Scientist: The target is ZapA, a bacterial cell division protein, from Malikia. Our binder is a nanobody, numbered sequentially along its chain.

Target: MSQRNASQKLEVQIMGQSYTLSCPEGGAAALQDAVDKVDATMCAIRDAGRIKSRDRIAVLACLNIAHELGQGQAEASHQQRLGSLLERLDQALASNDSPEPATR

Starting nanobody: QVQLQESGGGLVQPGGSLRLSCAASGSTSSILRNGWYRQAPGKQRELVAAITSDGRTNYADSVKGRFTISRDNAKNTVYLQMNSLKPEDTAVYYCTALTEDFYNLYWGQGTQVTVSS

The predicted pose of the binder on its target:
């Protein structure tokens, strides 16, 4: 029996912007942990005062998290994880009154 | 690679004080920002306090006026002075360091703070 209808919404804040994300039931803690890590990393980079672009801060946060995975994994696996995180971020931004994602 | 070790946690009565320490080792890069986060069971991890290399501080509203972050550059150590502790402050406290060379954010393993009568 599938639990495909057992999902929930999380309202989260990542570097000053709010998002409503969906996750399967039982997955909220893991998603919140990921959100907390992304938010902490992006805010730390922003607050260091050297980088102003939200897009560059987000890319650095992604690289930071990917590096933390701590393994000499194949590049394809590494870039696949980065793509997945960026895709979820783009979906969250689209639900937030359509700010355009920076793509440079 | 940077390793962070928290210390100073423990059991304390409401209204009491604790001082957390976070010693950094293995660092050859400048640390741009240090922070303290906390996570209570079943709760989100939240920023408590942060300090940048130029001395700017930031505090969560729930701890403002009670907690003070500081750092000792000679010892490569960051402190969190926690006064007027409340049961709501019970959590595992984690320190962080953001390094300049690649903007890596490092985390400690955590130290338990329990505020209970």
């Amino acid at each position: 029996m599938s639990q495909r209808n057992a999902s929930q919404k999380l309202e989260v804040q990542i570097m000053g912007q709010s998002y409503t994300l969906s996750c399967p039931e039982g997955g909220a803690a893991a998603l919140q942990d990921a959100v907390d890590k992304v938010d902490a990393t992006m805010c730390a980079i922003r607050d260091a005062g050297r980088i102003k672009s939200r897009d560059r801060i987000a890319v650095l946060a992604c690289l930071n998290i990917a590096h933390e995975l701590g393994q000499g994994q194949a590049e394809a696996s590494h870039q696949q994880r980065l793509g997945s995180l960026l895709e979820r971020l783009d979906q969250a931004l689209a639900s937030n009154d359509s700010p355009e994602p920076a793509t440079r | 690679q940077v390793q962070l070790q928290e210390s100073g946690g423990g059991l304390v009565q409401p209204g009491g004080s604790l001082r957390l320490s976070c010693a950094a080792s293995g660092s050859t890069s400048s640390i741009l920002r240090n922070g303290w986060y906390r996570q209570a069971p079943g709760k989100q991890r939240e920023l408590v306090a942060a300090i940048t290399s130029d001395g700017r501080t930031n505090y969560a509203d729930s701890v403002k006026g009670r907690f003070t972050i500081s750092r000792d550059n000679a010892k490569n150590t960051v402190y969190l002075q926690m006064n007027s502790l409340k049961p709501e402050d019970t959590a595992v406290y984690y320190c962080t360091a953001l390094t300049e060379d690649f903007y890596n954010l490092y985390w400690g393993q955590g130290t338990q703070v329990t505020v209970s009568s």

Where is the site?

Colleague: Mostly on helices, from around target D36 to H67, plus a loop carrying R50 and I51. All structures and binding changes here are computational predictions, not observations.

Scientist: What does L98V/L105K do in the binder's CDR3?

Colleague: It is predicted to bind worse, with no reliable pose, so the start remains our baseline. The leucines cover target T41, A44 and I45. A shorter branch and a charge may suit that largely nonpolar patch poorly.

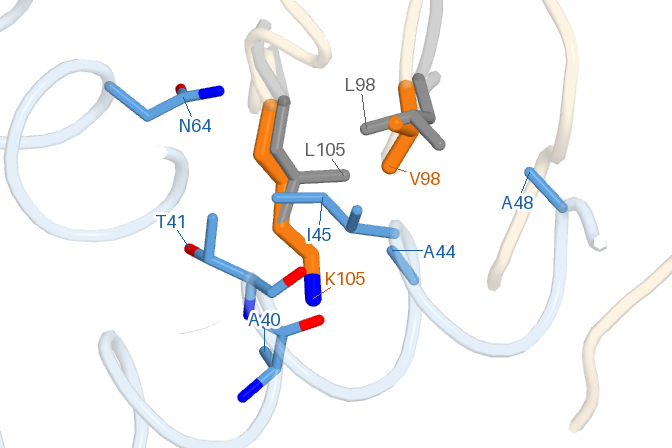
L98V/L105K on the earlier pose near target T41, A44 and I45, with old side chains gray, new ones orange and target residues blue. Dashes in these pictures mark polar contacts in a single prediction; the text counts only contacts that most of the models share.

Scientist: And T52Y/Y103E/L105D, spanning CDR2 and CDR3?

Colleague: That scores below the baseline, again without a dependable pose. Binder T52 only grazes target D47, but Y103 lies against target I45, R50, I51 and L60. Acids at 103 and 105 plausibly forfeit hydrophobic contact.

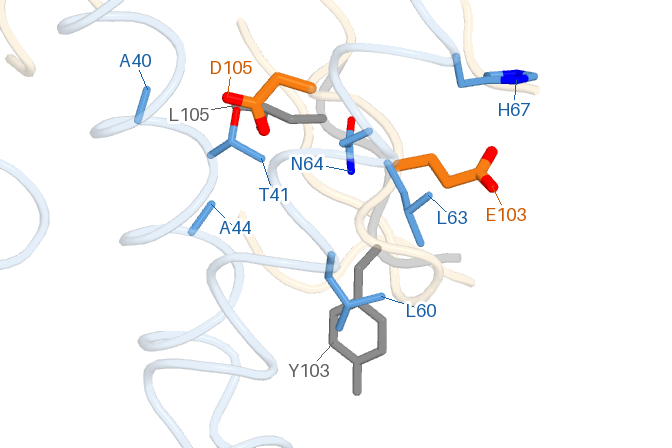
Y103E/L105D on the earlier pose, near target T41, A44 and L60.

Scientist: What about L32Y/R33F in CDR1, with S53E in CDR2?

Colleague: It is predicted to bind better and becomes the baseline. Y32 keeps leucine's contacts with target A48 and R50, while E53 brushes R50. F33 gives up a salt bridge to target D47 and rests against D47 and A48. The pose shifts, and framework Y37 gains a hydrogen bond to target D47, so no single mutation can take the credit.

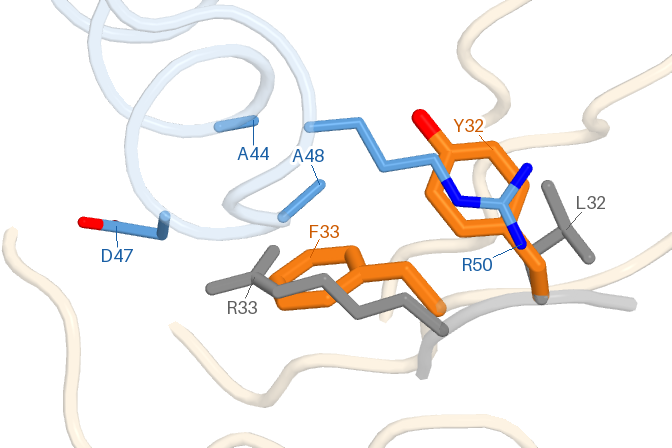
L32Y/R33F near target D47, A48 and R50, with the old binder laid onto the new pose.

Scientist: How does Y32Q/F102M/N104E fare?

Colleague: It is predicted to be harmless but no help, so the baseline stays. Binder Q32 loses most of tyrosine's contact, while E104 gains a hydrogen bond to target H67, perhaps compensating. Neither residue at 102 touches the target steadily.

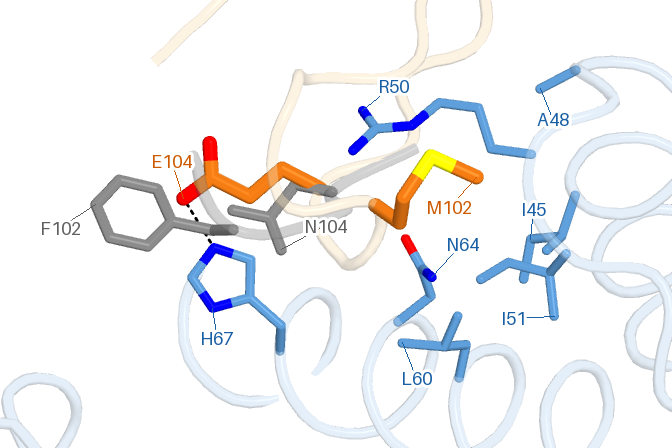
F102M/N104E near target L60, N64 and H67, with the old binder laid onto the new pose.

Scientist: Next is T52L/L98M.

Colleague: This step is computed to be favorable and carries forward. Binder L98 only skims target I45 and A48 in this pose, whereas the longer, flexible methionine settles against I45. That may explain the gain, since position 52 just grazes target A48 either way.

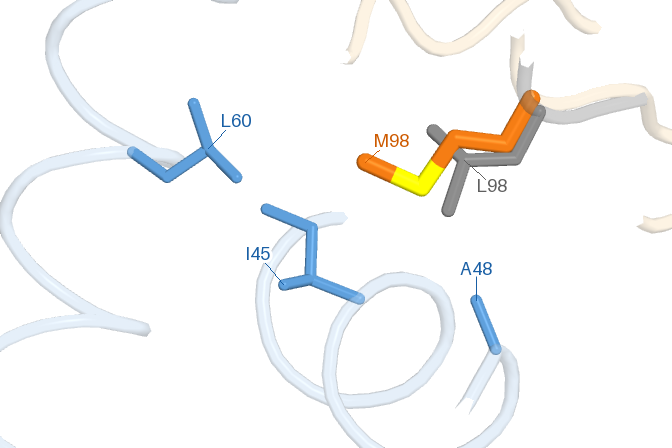
L98M beside target I45, A48 and L60.

Scientist: What happens with E100Y/Y103W?

Colleague: It is predicted to destabilize the complex and is dropped. Binder Y100 offers target R50 a hydrogen bond in place of a salt bridge. W103 keeps target L60 but loses R50, so both mutations may loosen the hold on that arginine.

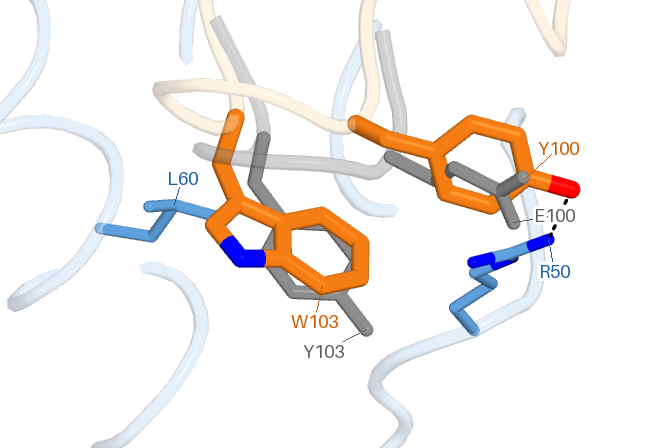
E100Y/Y103W beside target R50 and L60.

Scientist: And Y32S alone?

Colleague: It scores below the baseline. Serine appears too short to reach target A48 and R50. Some contacts form elsewhere, but binder E100 loses its salt bridge and L105 its backbone hydrogen bond to target N64.

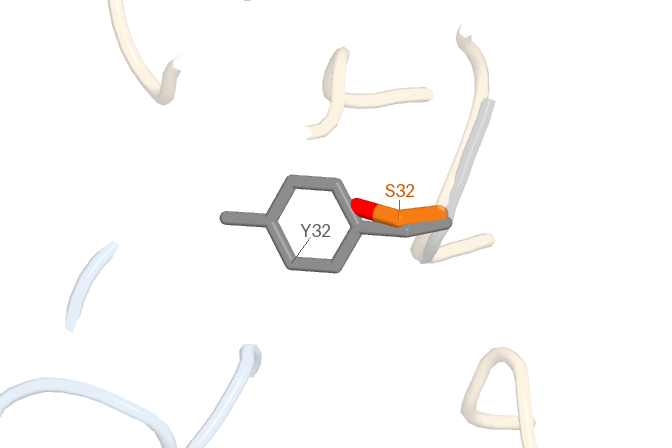
Y32S, with the old binder laid onto the new pose and no target residue close enough to draw.

Scientist: What does E53D/L105S do?

Colleague: The pair is predicted to be harmful. Binder D53 gains a salt bridge to target R50, and S105 an extra hydrogen bond to target N64. However, leucine's contact with target T41 and A44 disappears, which seems to outweigh those polar gains.

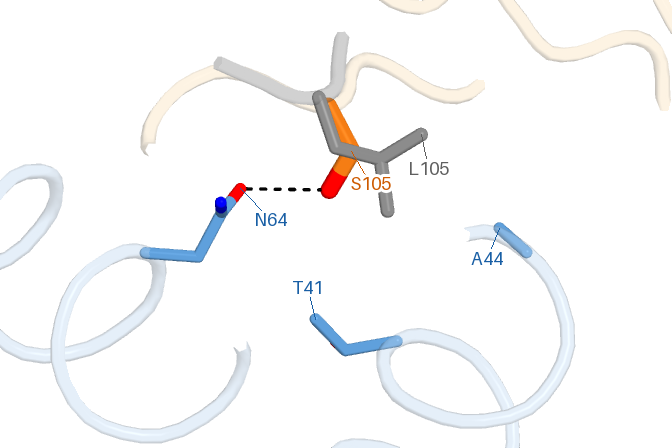
L105S beside target T41, A44 and N64.

Scientist: How about N104R/L105F?

Colleague: That is computed to be unfavorable, so we keep the baseline. Binder R104 reaches target H67, while F105 retains target A44 but loses T41. The rigid ring may fit less well than leucine.

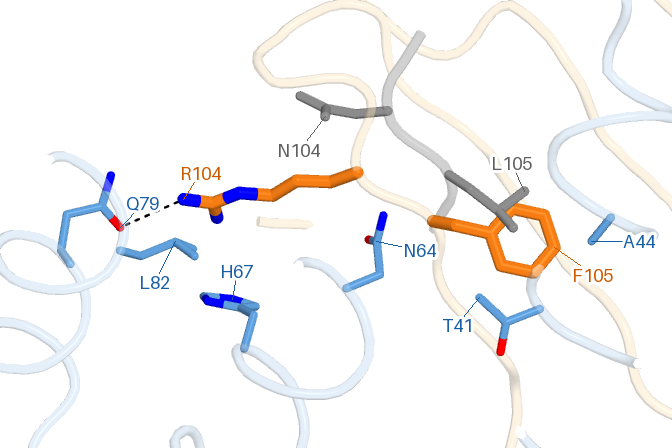
N104R/L105F near target T41, A44, N64 and H67.

Scientist: And N104R by itself?

Colleague: It is predicted to stabilize the complex, giving a new baseline. Asparagine hardly reaches target N64, whereas the long arginine lies against target H67 and hydrogen-bonds to it. This points to L105F as the previous step's liability.

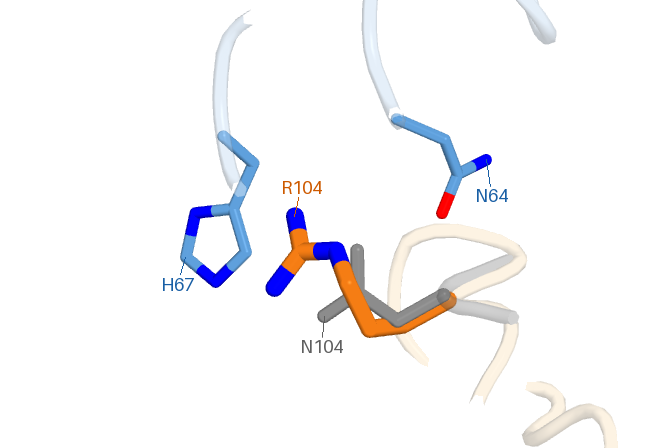
N104R beside target N64 and H67.

Scientist: What comes of Y32L/M98L/T99S?

Colleague: It is predicted to bind worse. Binder L32 loses target A48, L98 loses target I45, and position 99 stays out of steady contact. Binder E100 and Y103 also let go of target R50, so the effect appears to spread beyond the mutated residues.

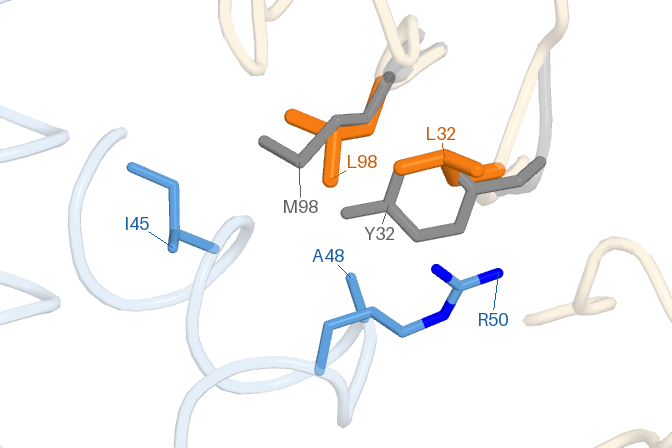
Y32L/M98L near target I45, A48 and R50.

Scientist: And Y103F?

Colleague: It scores level with the baseline, which keeps tyrosine. Phenylalanine preserves the contacts with target R50, I51 and L60, and the backbone hydrogen bond to target N64. The hydroxyl looks dispensable.

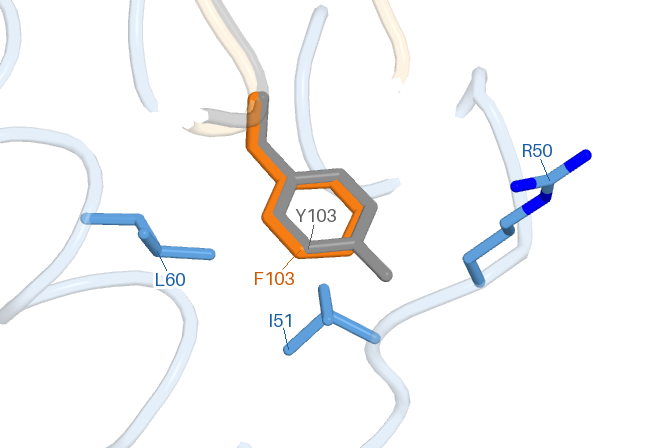
Y103F beside target R50, I51 and L60.

Scientist: What about E100A/R104N?

Colleague: That is predicted to be very harmful. The binder loses its salt bridge to target R50 and its hold on target H67. Reverting 104 undoes an earlier gain, and the size of the drop suggests that E100 matters too.

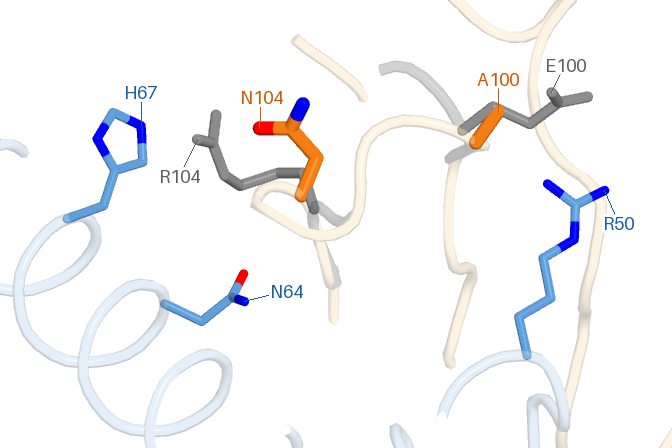
E100A/R104N near target R50, N64 and H67.

Scientist: How does F33H/Y103A/L105Y turn out?

Colleague: It scores far below the baseline, and its pose is uncertain. Alanine removes the ring that meets target R50, I51 and L60, and tyrosine may crowd target T41 and A44. Without a trustworthy structure, that is conjecture.

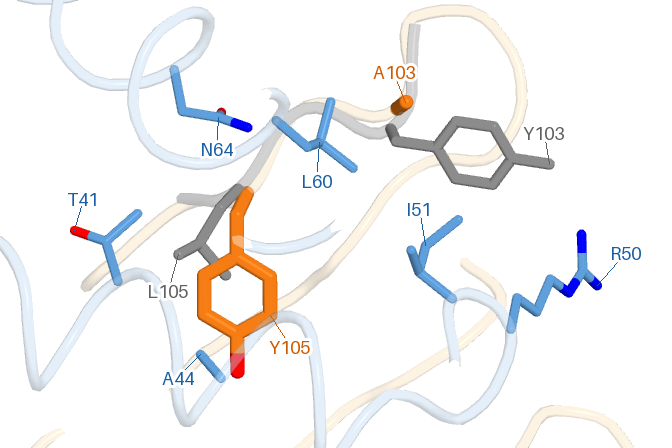
Y103A/L105Y on the earlier pose, near target T41, A44, R50, I51 and L60.

Scientist: Then F33L/F102Y/R104L?

Colleague: It is predicted to bind much worse. Binder L33 loses target D47, L104 touches target H67 but cannot hydrogen-bond through its side chain, and 102 still only skims target L60. Binder Y32, Q44 and E100 also shed contacts, so the losses may add up.

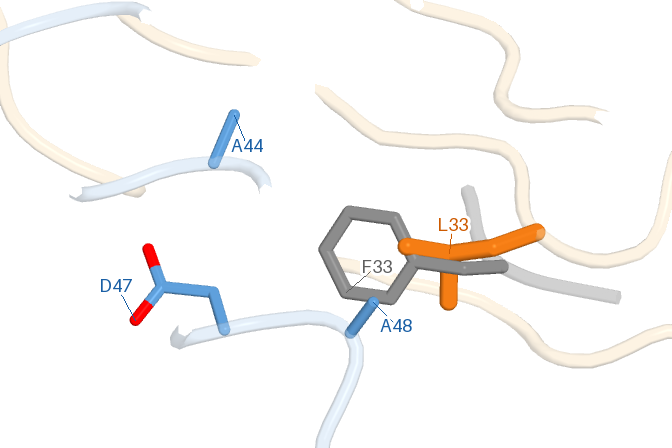
F33L beside target A44, D47 and A48.

Scientist: What does Y103I do?

Colleague: It is computed to be unfavorable. Isoleucine keeps target L60 and the backbone bond to N64, but misses R50 and I51. Hydrophobicity alone seems insufficient, and a six-membered ring apparently spans this patch best.

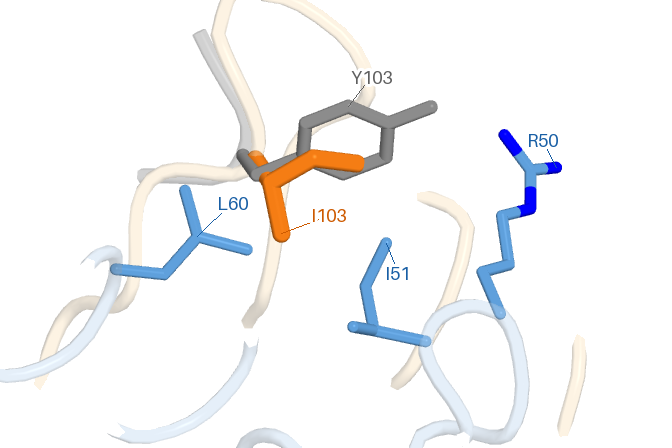
Y103I beside target R50, I51 and L60.

Scientist: And F33A/F102M?

Colleague: It is predicted to be harmless, with no gain, so the baseline stands. Binder A33 keeps target A48 but loses D47, and M102 remains marginal. Binder Y37 now leans on target D47, and L52 on target A48 and G49, possibly covering for the missing ring.

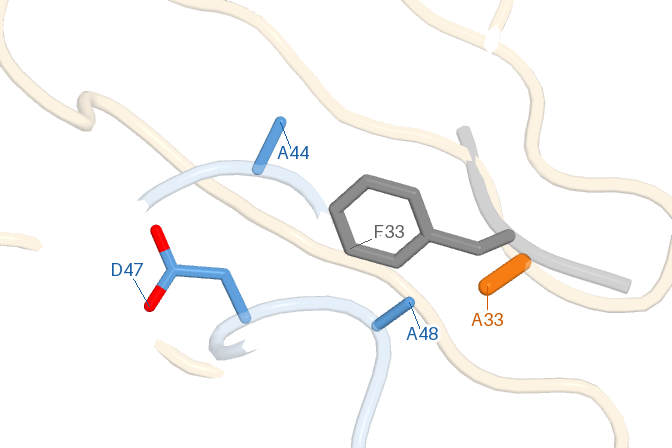
F33A beside target A44, D47 and A48.

Scientist: What about Y32W/L52M/R104Y?

Colleague: The combination scores below the baseline. Binder W32 keeps tyrosine's contacts and M52 sits closer against target A48. But Y104 lacks arginine's hydrogen bond to target H67, and binder E100 loses some contact with target R50, either of which could explain the decline.

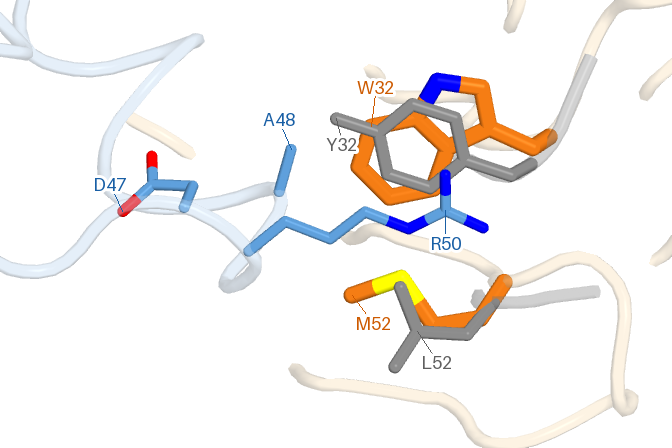
Y32W/L52M near target D47, A48 and R50.

Scientist: Which design comes out best overall?

Colleague: The one carrying L32Y/R33F/T52L/S53E/L98M/N104R. It is predicted to bind far better than the start, with a confidently modelled interface.

Final nanobody: QVQLQESGGGLVQPGGSLRLSCAASGSTSSIYFNGWYRQAPGKQRELVAAILEDGRTNYADSVKGRFTISRDNAKNTVYLQMNSLKPEDTAVYYCTAMTEDFYRLYWGQGTQVTVSS

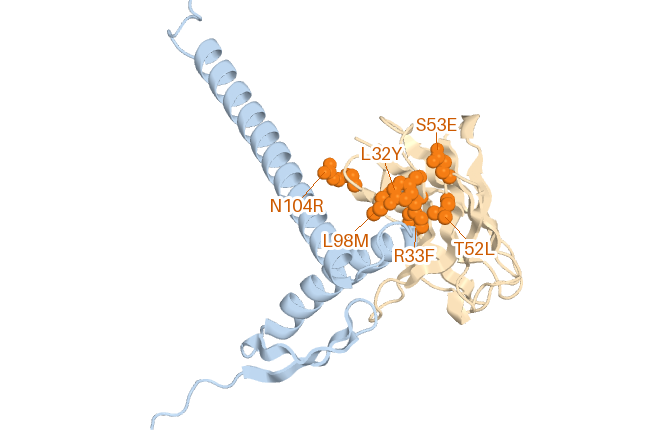
The final complex, with the target pale blue, the binder pale orange and side chains that differ from the start as orange spheres.

Scientist: So what does this target want from a binder?

Colleague: The predictions favor a hydrophobic CDR3 surface with polar anchors beside it. Binder M98 reaches target I45 and A48, L105 covers target T41 and A44, and tyrosine or phenylalanine at 103 spans target R50, I51 and L60. For anchors, they favor E100 paired with target R50, and a long side chain at 104 that hydrogen-bonds to target H67, with arginine the best supported.

In CDR1, Y32 against target A48 and R50 is preferred to serine, while 33, like 102 in CDR3, looks more tolerant. Framework Y37, Q44 and W107 add support along the target's helix from D36 to D47.

The predictions discourage charged, small polar or aromatic replacements for L105, though these all come with other mutations. They also argue against removing the ring at 103, giving up E100's salt bridge, or trading hydrophobic contact for extra polar bonds.